Student: The target is a DUF427 domain-containing protein from Aurantimonadaceae: MTYASPAETRERITIEPSDRPVVVTFHDAVIASTKNSQILNEKGRDPVVYVPMGDVEMAFLEKTPKTTTCPFKGEASYWSISAEGAGAQDAIWAYESPREGVEAIAGHMAFDPRYFRVVVG

The starting nanobody, numbered sequentially along its chain, is: QVQLQESGGGLEQAGDSLRLSCAASGLTSSTYTAGWFRQAPGKEREFVAYISSSGSLEYYTNSVKGRFTISRDNAKNTVYLQMNSLKPEDTAVYYCARGRYFRGVLRSSSYAYWGQGTQVTVSS

Co-folded model of the target and the binder:
């Protein structure tokens, strides 16, 4: 795999801090609430809201052995969720050591749009 | 070639509910974001609600959060705005809009396609 340069990353990805309220739900359970998020925009993709881990209800989550690698962001770690009698495998991720150009998402988690509703407002 | 048509506007009393629809043609719904904006007489057009192409991410302006819900049905190429607990301050022409994955999804300049608008009037 060839990793992107910081210049290539900045051309493709922007990250903006946001103080707007964010609520993340899974089957009507609130699993995250913050006013301190990072909004990641990537060419050709919907925005992704990254929530500080400290604002996530980690008791619902279990870290799994799954990892993936992005040439722009680095290695992602994954968590599964189990809440209110429902579950989703490897549905939450974080870049624990993000590459140069995307440092702002360090310590933040993102949520698979197949399973989560994210409301900003 | 792209056409957006709002429907469902009308005259309501405060506290009532109303559902707006926006049917689109000439675009593939699942690749576009959608938003609702409104313009009251003498005011600038303001952001109301946004929904991502997947439907997972929603943004709302403060004055409508908890009362309005944006949704989409990509199979019908249609976006909705469910407006509950209407207030006289909600009186405006409501416009639907479609855009691509741009920064500033709360700004009207980020949207390429617009409907002609539907009037919502809320009396006290």
């Amino acid at each position: 795999m060839t990793y992107a340069s910081p210049a290539e990353t900045r051309e493709r990805i922007t990250i903006e801090p946001s103080d707007r309220p964010v609520v993340v739900t899974f089957h009507d359970a609130v699993i995250a609430s913050t006013k301190n998020s990072q909004i990641l925009n990537e060419k050709g993709r919907d925005p992704v809201v990254y929530v500080p881990m400290g604002d996530v209800e980690m008791a619902f989550l279990e870290k799994t052995p799954k990892t993936t690698t992005c040439p722009f962001k680095g290695e992602a770690s994954y968590w599964s969720i189990s809440a209110e009698g429902a579950g989703a495998q490897d549905a939450i991720w974080a870049y624990e050591s993000p590459r140069e150009g995307v440092e702002a998402i360090a310590g933040h988690m993102a949520f698979d749009p197949r399973y989560f509703r994210v409301v900003v407002g | 070639q792209v056409q957006l048509q709002e429907s469902g506007g009308g005259l309501e009393q405060a506290g009532d509910s109303l559902r707006l629809s926006c049917a689109a043609s000439g675009l593939t719904s699942s690749t576009y974001t959608a938003g609702w904006f409104r313009q009251a007489p003498g005011k600038e057009r303001e952001f109301v609600a946004y929904i991502s192409s997947s439907g997972s991410l929603e943004y709302y302006t403060n004055s409508v959060k908890g009362r309005f819900t944006i949704s989409r049905d990509n199979a019908k190429n249609t976006v909705y705005l469910q407006m509950n607990s209407l207030k006289p301050e909600d009186t405006a022409v409501y416009y639907c809009a479609r855009g691509r994955y741009f920064r500033g999804v709360l700004r009207s300049s980020s949207y390429a396609y617009w409907g002609q608008g539907t009037q919502v009037t809320v009396s006290s």

Tutor: All structures and binding changes here are computed predictions rather than measurements.

Student: Summarise the predicted binding consequence of p.Ser56Ala/p.Gly104Asn.

Tutor: Predicted binding is essentially unaltered, so the baseline stays. In CDR2, Ala56 loses serine's hydrogen bond to the target's Phe116 backbone but keeps the packing on Pro113 and the backbone bond to Val118. The hydroxyl therefore seems dispensable. CDR3 position 104 makes no lasting contact either way.

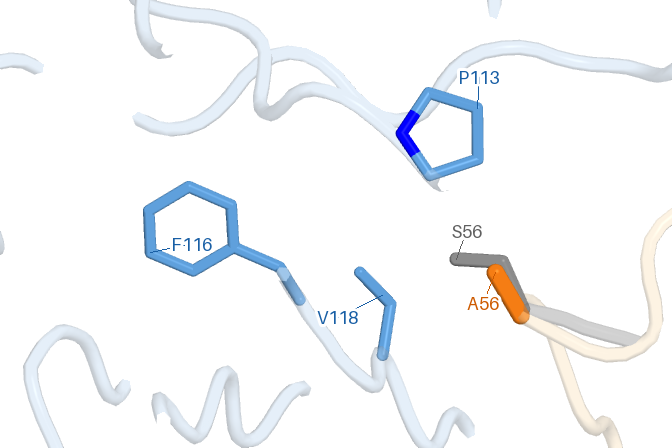
p.Ser56Ala beside target Pro113, Phe116 and Val118, with the old side chain gray, the new one orange and target residues blue. Dashes in these pictures mark polar contacts in a single prediction; the text goes by what most predictions agree on, which may be fewer bonds.

Student: If I drop p.Leu57Trp from the panel, do I miss a better predicted binder?

Tutor: No, predicted binding declines sharply. Leu57 in CDR2 nestles against the target's Pro47, Val49 and Val118. Tryptophan is probably too large for that hydrophobic patch, and the model finds no reliable placement for the nanobody.

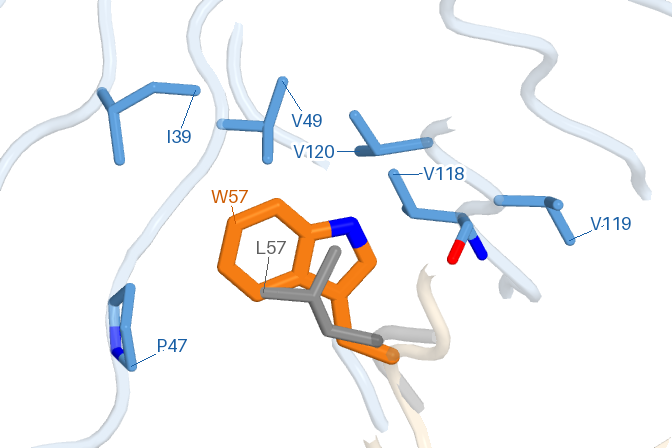
p.Leu57Trp laid onto the baseline pose, near target Pro47, Val49 and Val118.

Student: How does p.Ser52Phe affect the computed favourability of binding?

Tutor: It goes down steeply. The small CDR2 serine lies against the target's Asp46. An aromatic ring plausibly crowds that loop, though the resulting complex is too uncertain to show how.

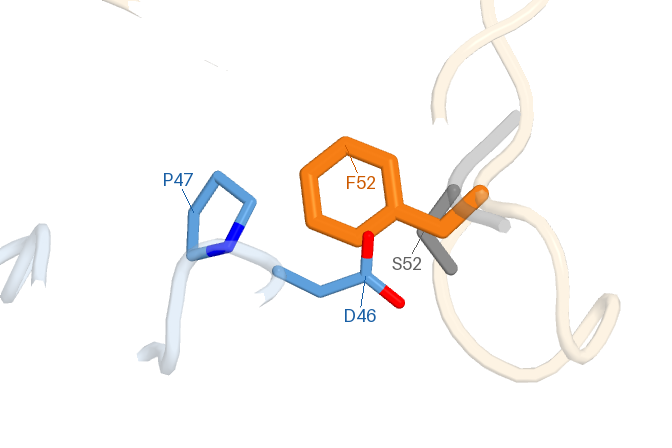
p.Ser52Phe overlaid on the baseline pose, by target Asp46 and Pro47.

Student: In the model, does p.Thr33Ser/p.Phe102Ala tighten or loosen the complex?

Tutor: It tightens it greatly, and this becomes the baseline. CDR1 position 33 grazes the target's Asp46 before and after. In CDR3, Phe102 has no stable contact, while Ala102 just brushes the target's Asn41. Trimming these side chains may let the loops settle better, but the contacts don't explain so large a gain, and neither mutation can be credited alone.

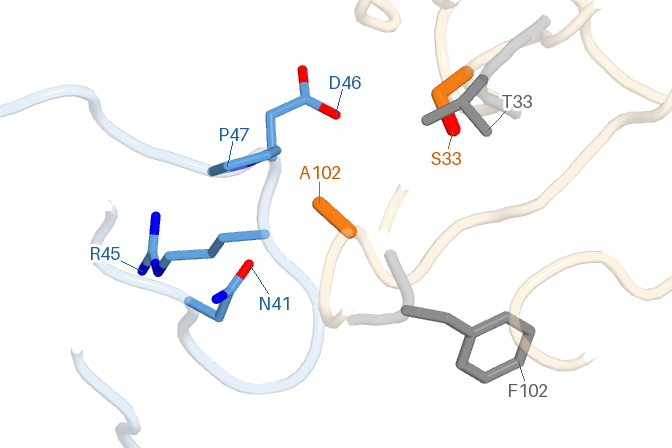
p.Thr33Ser/p.Phe102Ala with target Asn41, Arg45, Asp46 and Pro47.

Student: True or false: p.Ser52Leu/p.Glu58Tyr is predicted to weaken binding.

Tutor: True, severely, with no dependable pose. Leucine adds bulk against the target's Asp46. Tyrosine gives up the salt bridge from Glu58, in CDR2, to the target's Arg117, and may disturb position 58's backbone bonds to target Val118 and Val120. Either mutation could be responsible.

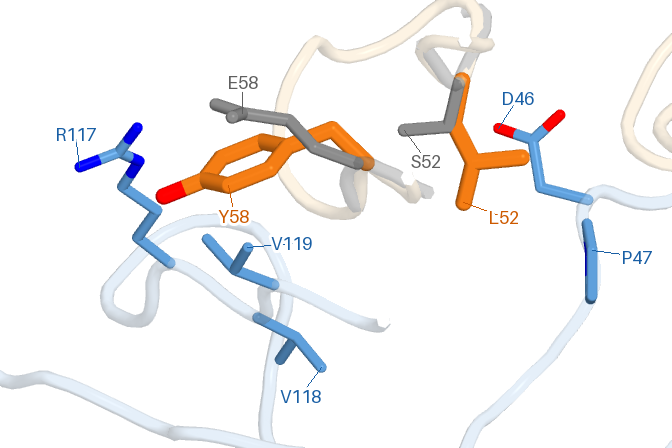
p.Ser52Leu/p.Glu58Tyr placed on the baseline pose, with target Asp46 and Arg117.

Student: Is p.Ser53Gln/p.Ser56Thr predicted to bind less well than the baseline?

Tutor: Yes, much weaker binding is predicted. Gln53 keeps the backbone hydrogen bond to the target's Asp46, but trades serine's side-chain bond for simple packing. Thr56 keeps its Pro113 and Val118 contacts but loses the bond to target Phe116. Since Ala56 loses that too at little apparent cost, I suspect position 53 or threonine's extra bulk.

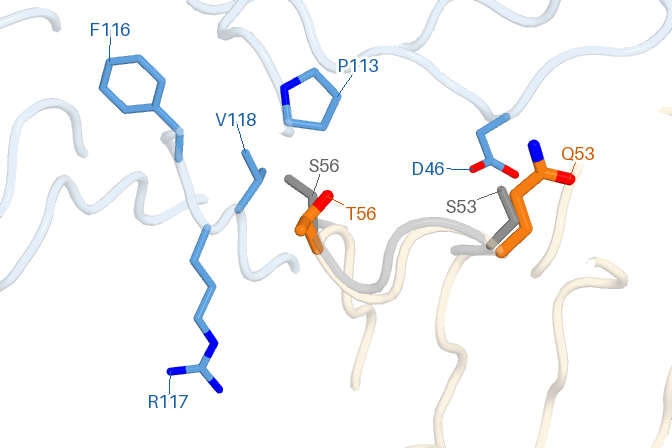
p.Ser53Gln/p.Ser56Thr beside target Asp46, Pro113, Phe116 and Val118.

Student: Sum up the predicted effect of p.Leu57Phe.

Tutor: Greatly reduced modelled binding, and no trustworthy pose. Phenylalanine is hydrophobic like leucine, so the target's Pro47, Val49 and Val118 seem to select for size and shape as well.

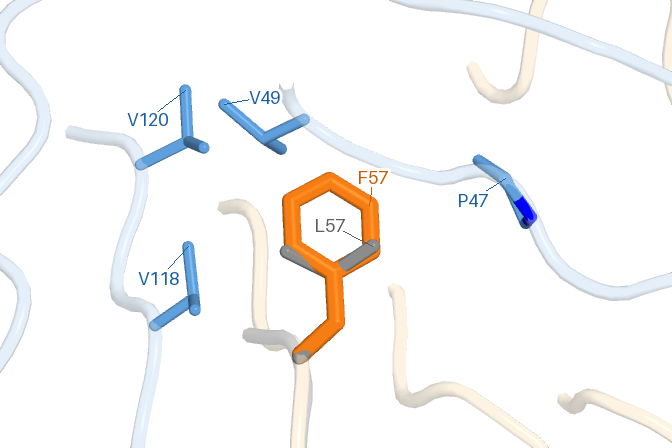
p.Leu57Phe with target Pro47, Val49, Val118 and Val120.

Student: Would dropping p.Ser53Glu/p.Ser54Phe mean missing a better predicted binder?

Tutor: No, modelled binding declines. Glu53 retains the backbone bond to the target's Asp46 but replaces a hydrogen-bonding hydroxyl with a negative charge, which probably repels the aspartate. Phe54 loses serine's light touch on target Asp46 and Pro113, and the binder's Ser56 lets go of Phe116 as well.

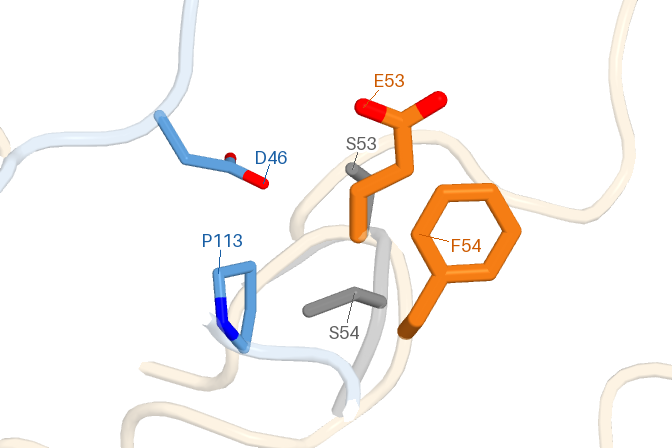
p.Ser53Glu/p.Ser54Phe near target Asp46 and Pro113.

Student: What does p.Leu57Asp do to the computed favourability of binding?

Tutor: It falls a long way, and the docking becomes unreliable. Aspartate likely cannot replace leucine's packing on the target's Pro47, Val49 and Val118, and burying a charge there would be costly.

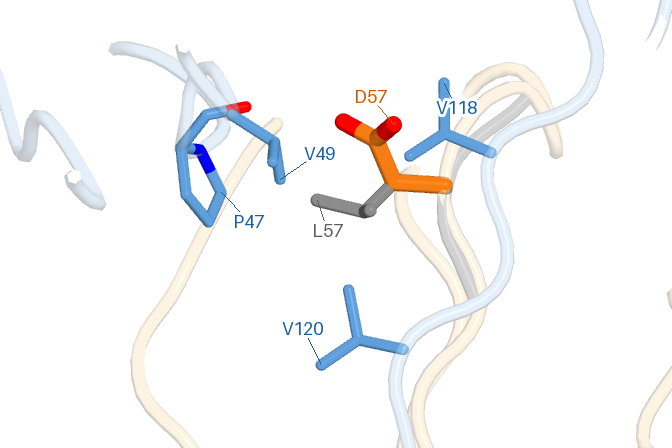
p.Leu57Asp superposed on the baseline pose, facing target Pro47, Val49 and Val118.

Student: Does p.Ala102Asp tighten or loosen the modelled complex?

Tutor: Neither; it is about unchanged, so Ala102 stays. Aspartate loses the faint contact with the target's Asn41 and gains no steady replacement. That suggests the Asn41 contact contributes little.

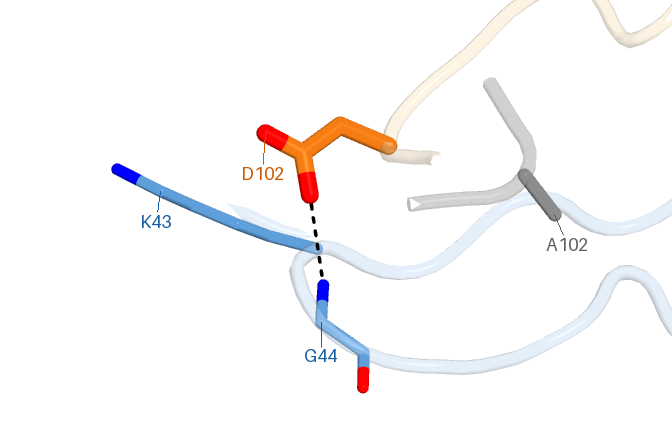
p.Ala102Asp near target Lys43 and Gly44, with the old binder laid onto the new pose.

Student: True or false: p.Ser54Glu/p.Leu57His lowers predicted affinity.

Tutor: True, drastically, leaving no credible pose. Histidine offers a polar ring to the target's hydrophobic Pro47, Val49 and Val118, while Glu54 brings negative charge to a position bordering its Asp46. Both are plausible causes.

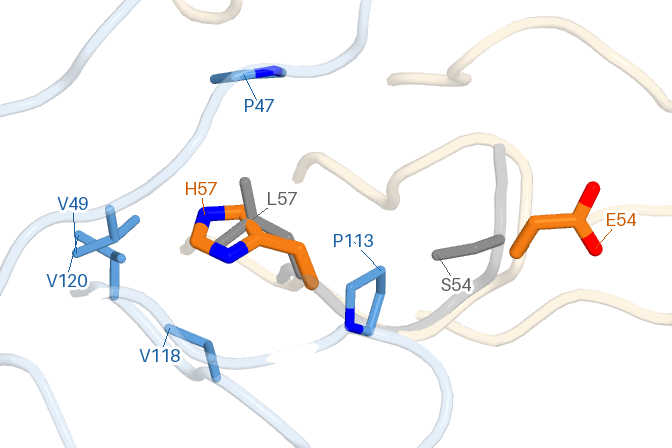
p.Ser54Glu/p.Leu57His laid onto the baseline pose, with target Pro47, Val49, Pro113 and Val118.

Student: Is p.Ser52Gln/p.Tyr59Asp expected to bind less well than the baseline?

Tutor: Yes, far weaker binding is predicted, and the placement is uncertain. Glutamine lengthens the side chain against the target's Asp46, while aspartate removes the CDR2 ring that rests on its Val120. Crowding and lost packing may both contribute.

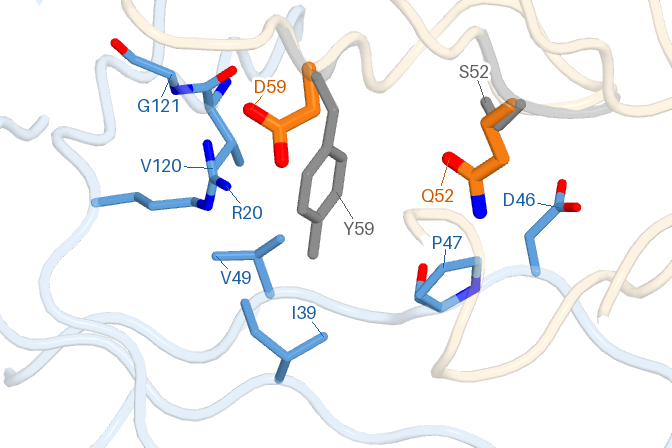
p.Ser52Gln/p.Tyr59Asp overlaid on the baseline pose, near target Asp46 and Val120.

Student: Summarise the prediction for p.Tyr50Arg/p.Tyr59Ser.

Tutor: Much reduced computed binding, without a convincing pose. In the baseline, these CDR2 tyrosines lean on the target's Pro47 and Val120, respectively. A charged chain and a small polar residue presumably cover those nonpolar surfaces poorly, though their effects can't be separated.

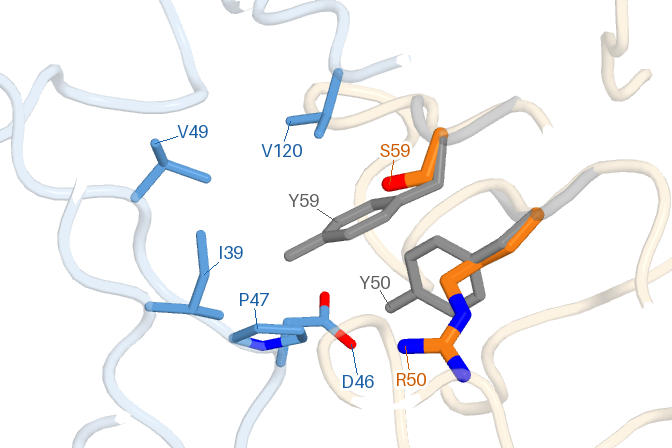
p.Tyr50Arg/p.Tyr59Ser placed on the baseline pose, by target Pro47 and Val120.

Student: Would I miss a better predicted binder by leaving out p.Ser54Asn/p.Leu57Asp?

Tutor: No, predicted binding drops heavily and no pose is dependable. Asp57 alone already does that, presumably by spoiling the packing on the target's Pro47, Val49 and Val118. Asn54, at the edge by target Asp46 and Pro113, offers no rescue.

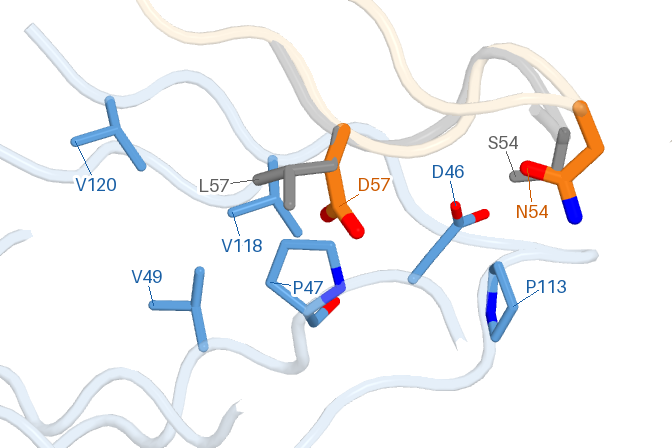
p.Ser54Asn/p.Leu57Asp superposed on the baseline pose, with target Asp46, Pro47, Val49 and Val118.

Student: How is the computed favourability of binding affected by p.Leu57Arg/p.Glu58Asn?

Tutor: It goes down sharply, and the complex is poorly defined. Arginine brings a long, charged side chain to leucine's hydrophobic patch, and neutral asparagine cannot form a salt bridge with the target's Arg117. Either might suffice.

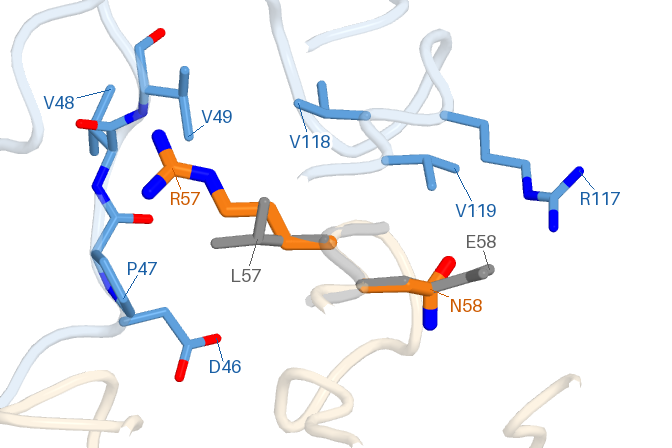
p.Leu57Arg/p.Glu58Asn laid onto the baseline pose, near target Pro47, Val49, Arg117 and Val118.

Student: In the model, does p.Thr28Asp tighten or loosen the complex?

Tutor: It tightens it, and joins p.Thr33Ser/p.Phe102Ala in the baseline. Neither threonine nor aspartate at this CDR1 position holds any contact with the target, so contacts don't explain the gain. An indirect effect on loop shape or overall charge is possible.

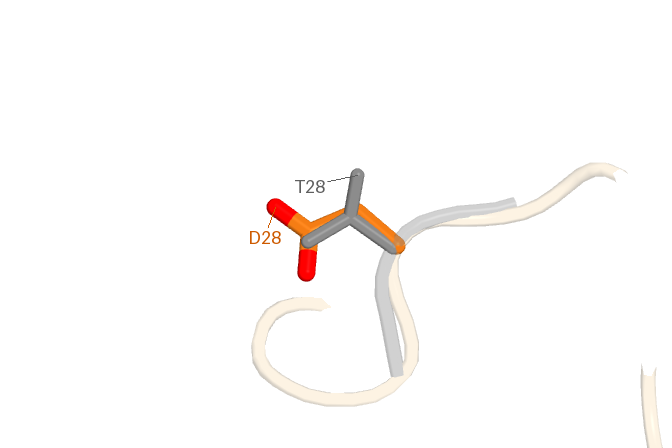
p.Thr28Asp, with no target residue close enough to be drawn.

Student: True or false: p.Ser56Leu/p.Glu58Val is predicted to weaken binding.

Tutor: True, by a wide margin, with no reliable pose. Leucine adds bulk where serine meets the target's Pro113 and Phe116, and valine removes the charge paired with its Arg117. Both positions also bond to the target's backbone at Val118, a pairing that may be disrupted.

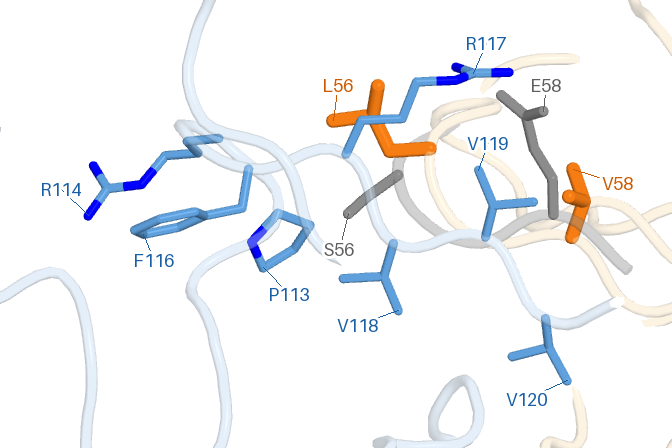
p.Ser56Leu/p.Glu58Val overlaid on the baseline pose, with target Pro113, Phe116, Arg117 and Val118.

Student: Which design comes out best overall?

Tutor: The one carrying p.Thr28Asp/p.Thr33Ser/p.Phe102Ala, with a confidently modelled interface and far better predicted binding than the start: QVQLQESGGGLEQAGDSLRLSCAASGLDSSTYSAGWFRQAPGKEREFVAYISSSGSLEYYTNSVKGRFTISRDNAKNTVYLQMNSLKPEDTAVYYCARGRYARGVLRSSSYAYWGQGTQVTVSS

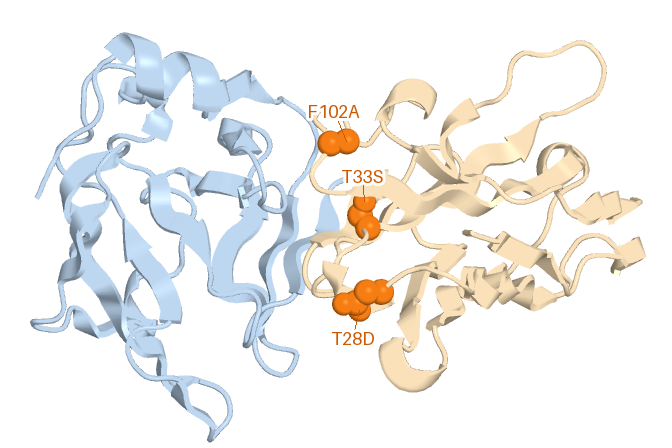
The whole final complex, with the target pale blue, the binder pale orange and side chains that differ from the start as orange spheres.

Student: What does this target want from a binder?

Tutor: The predictions favour preserving CDR2 and its neighbours. The binder's Ser56, Glu58 and framework Tyr60 pair backbone to backbone with the target's Val118–Val120 strand. Framework Lys65 reaches target Gly121, and CDR3's Tyr101 rests on target Gly44 and Arg45.

The clearest preference is leucine at binder position 57, against target Pro47, Val49 and Val118; both aromatics and aspartate fare badly as single mutations. Position 52 also appears to need a small side chain. Evidence from paired mutations further favours serine at 53 to hydrogen-bond with target Asp46, a small residue at 56, glutamate at 58 for target Arg117, and tyrosines at 50 and 59 for target Pro47 and Val120.

Avoid bulk or negative charge beside the target's Asp46, and charge in its hydrophobic patch. The predicted gains lie outside this core, with Asp28 and the smaller pair Ser33 and Ala102, at positions that touch the target lightly or not at all.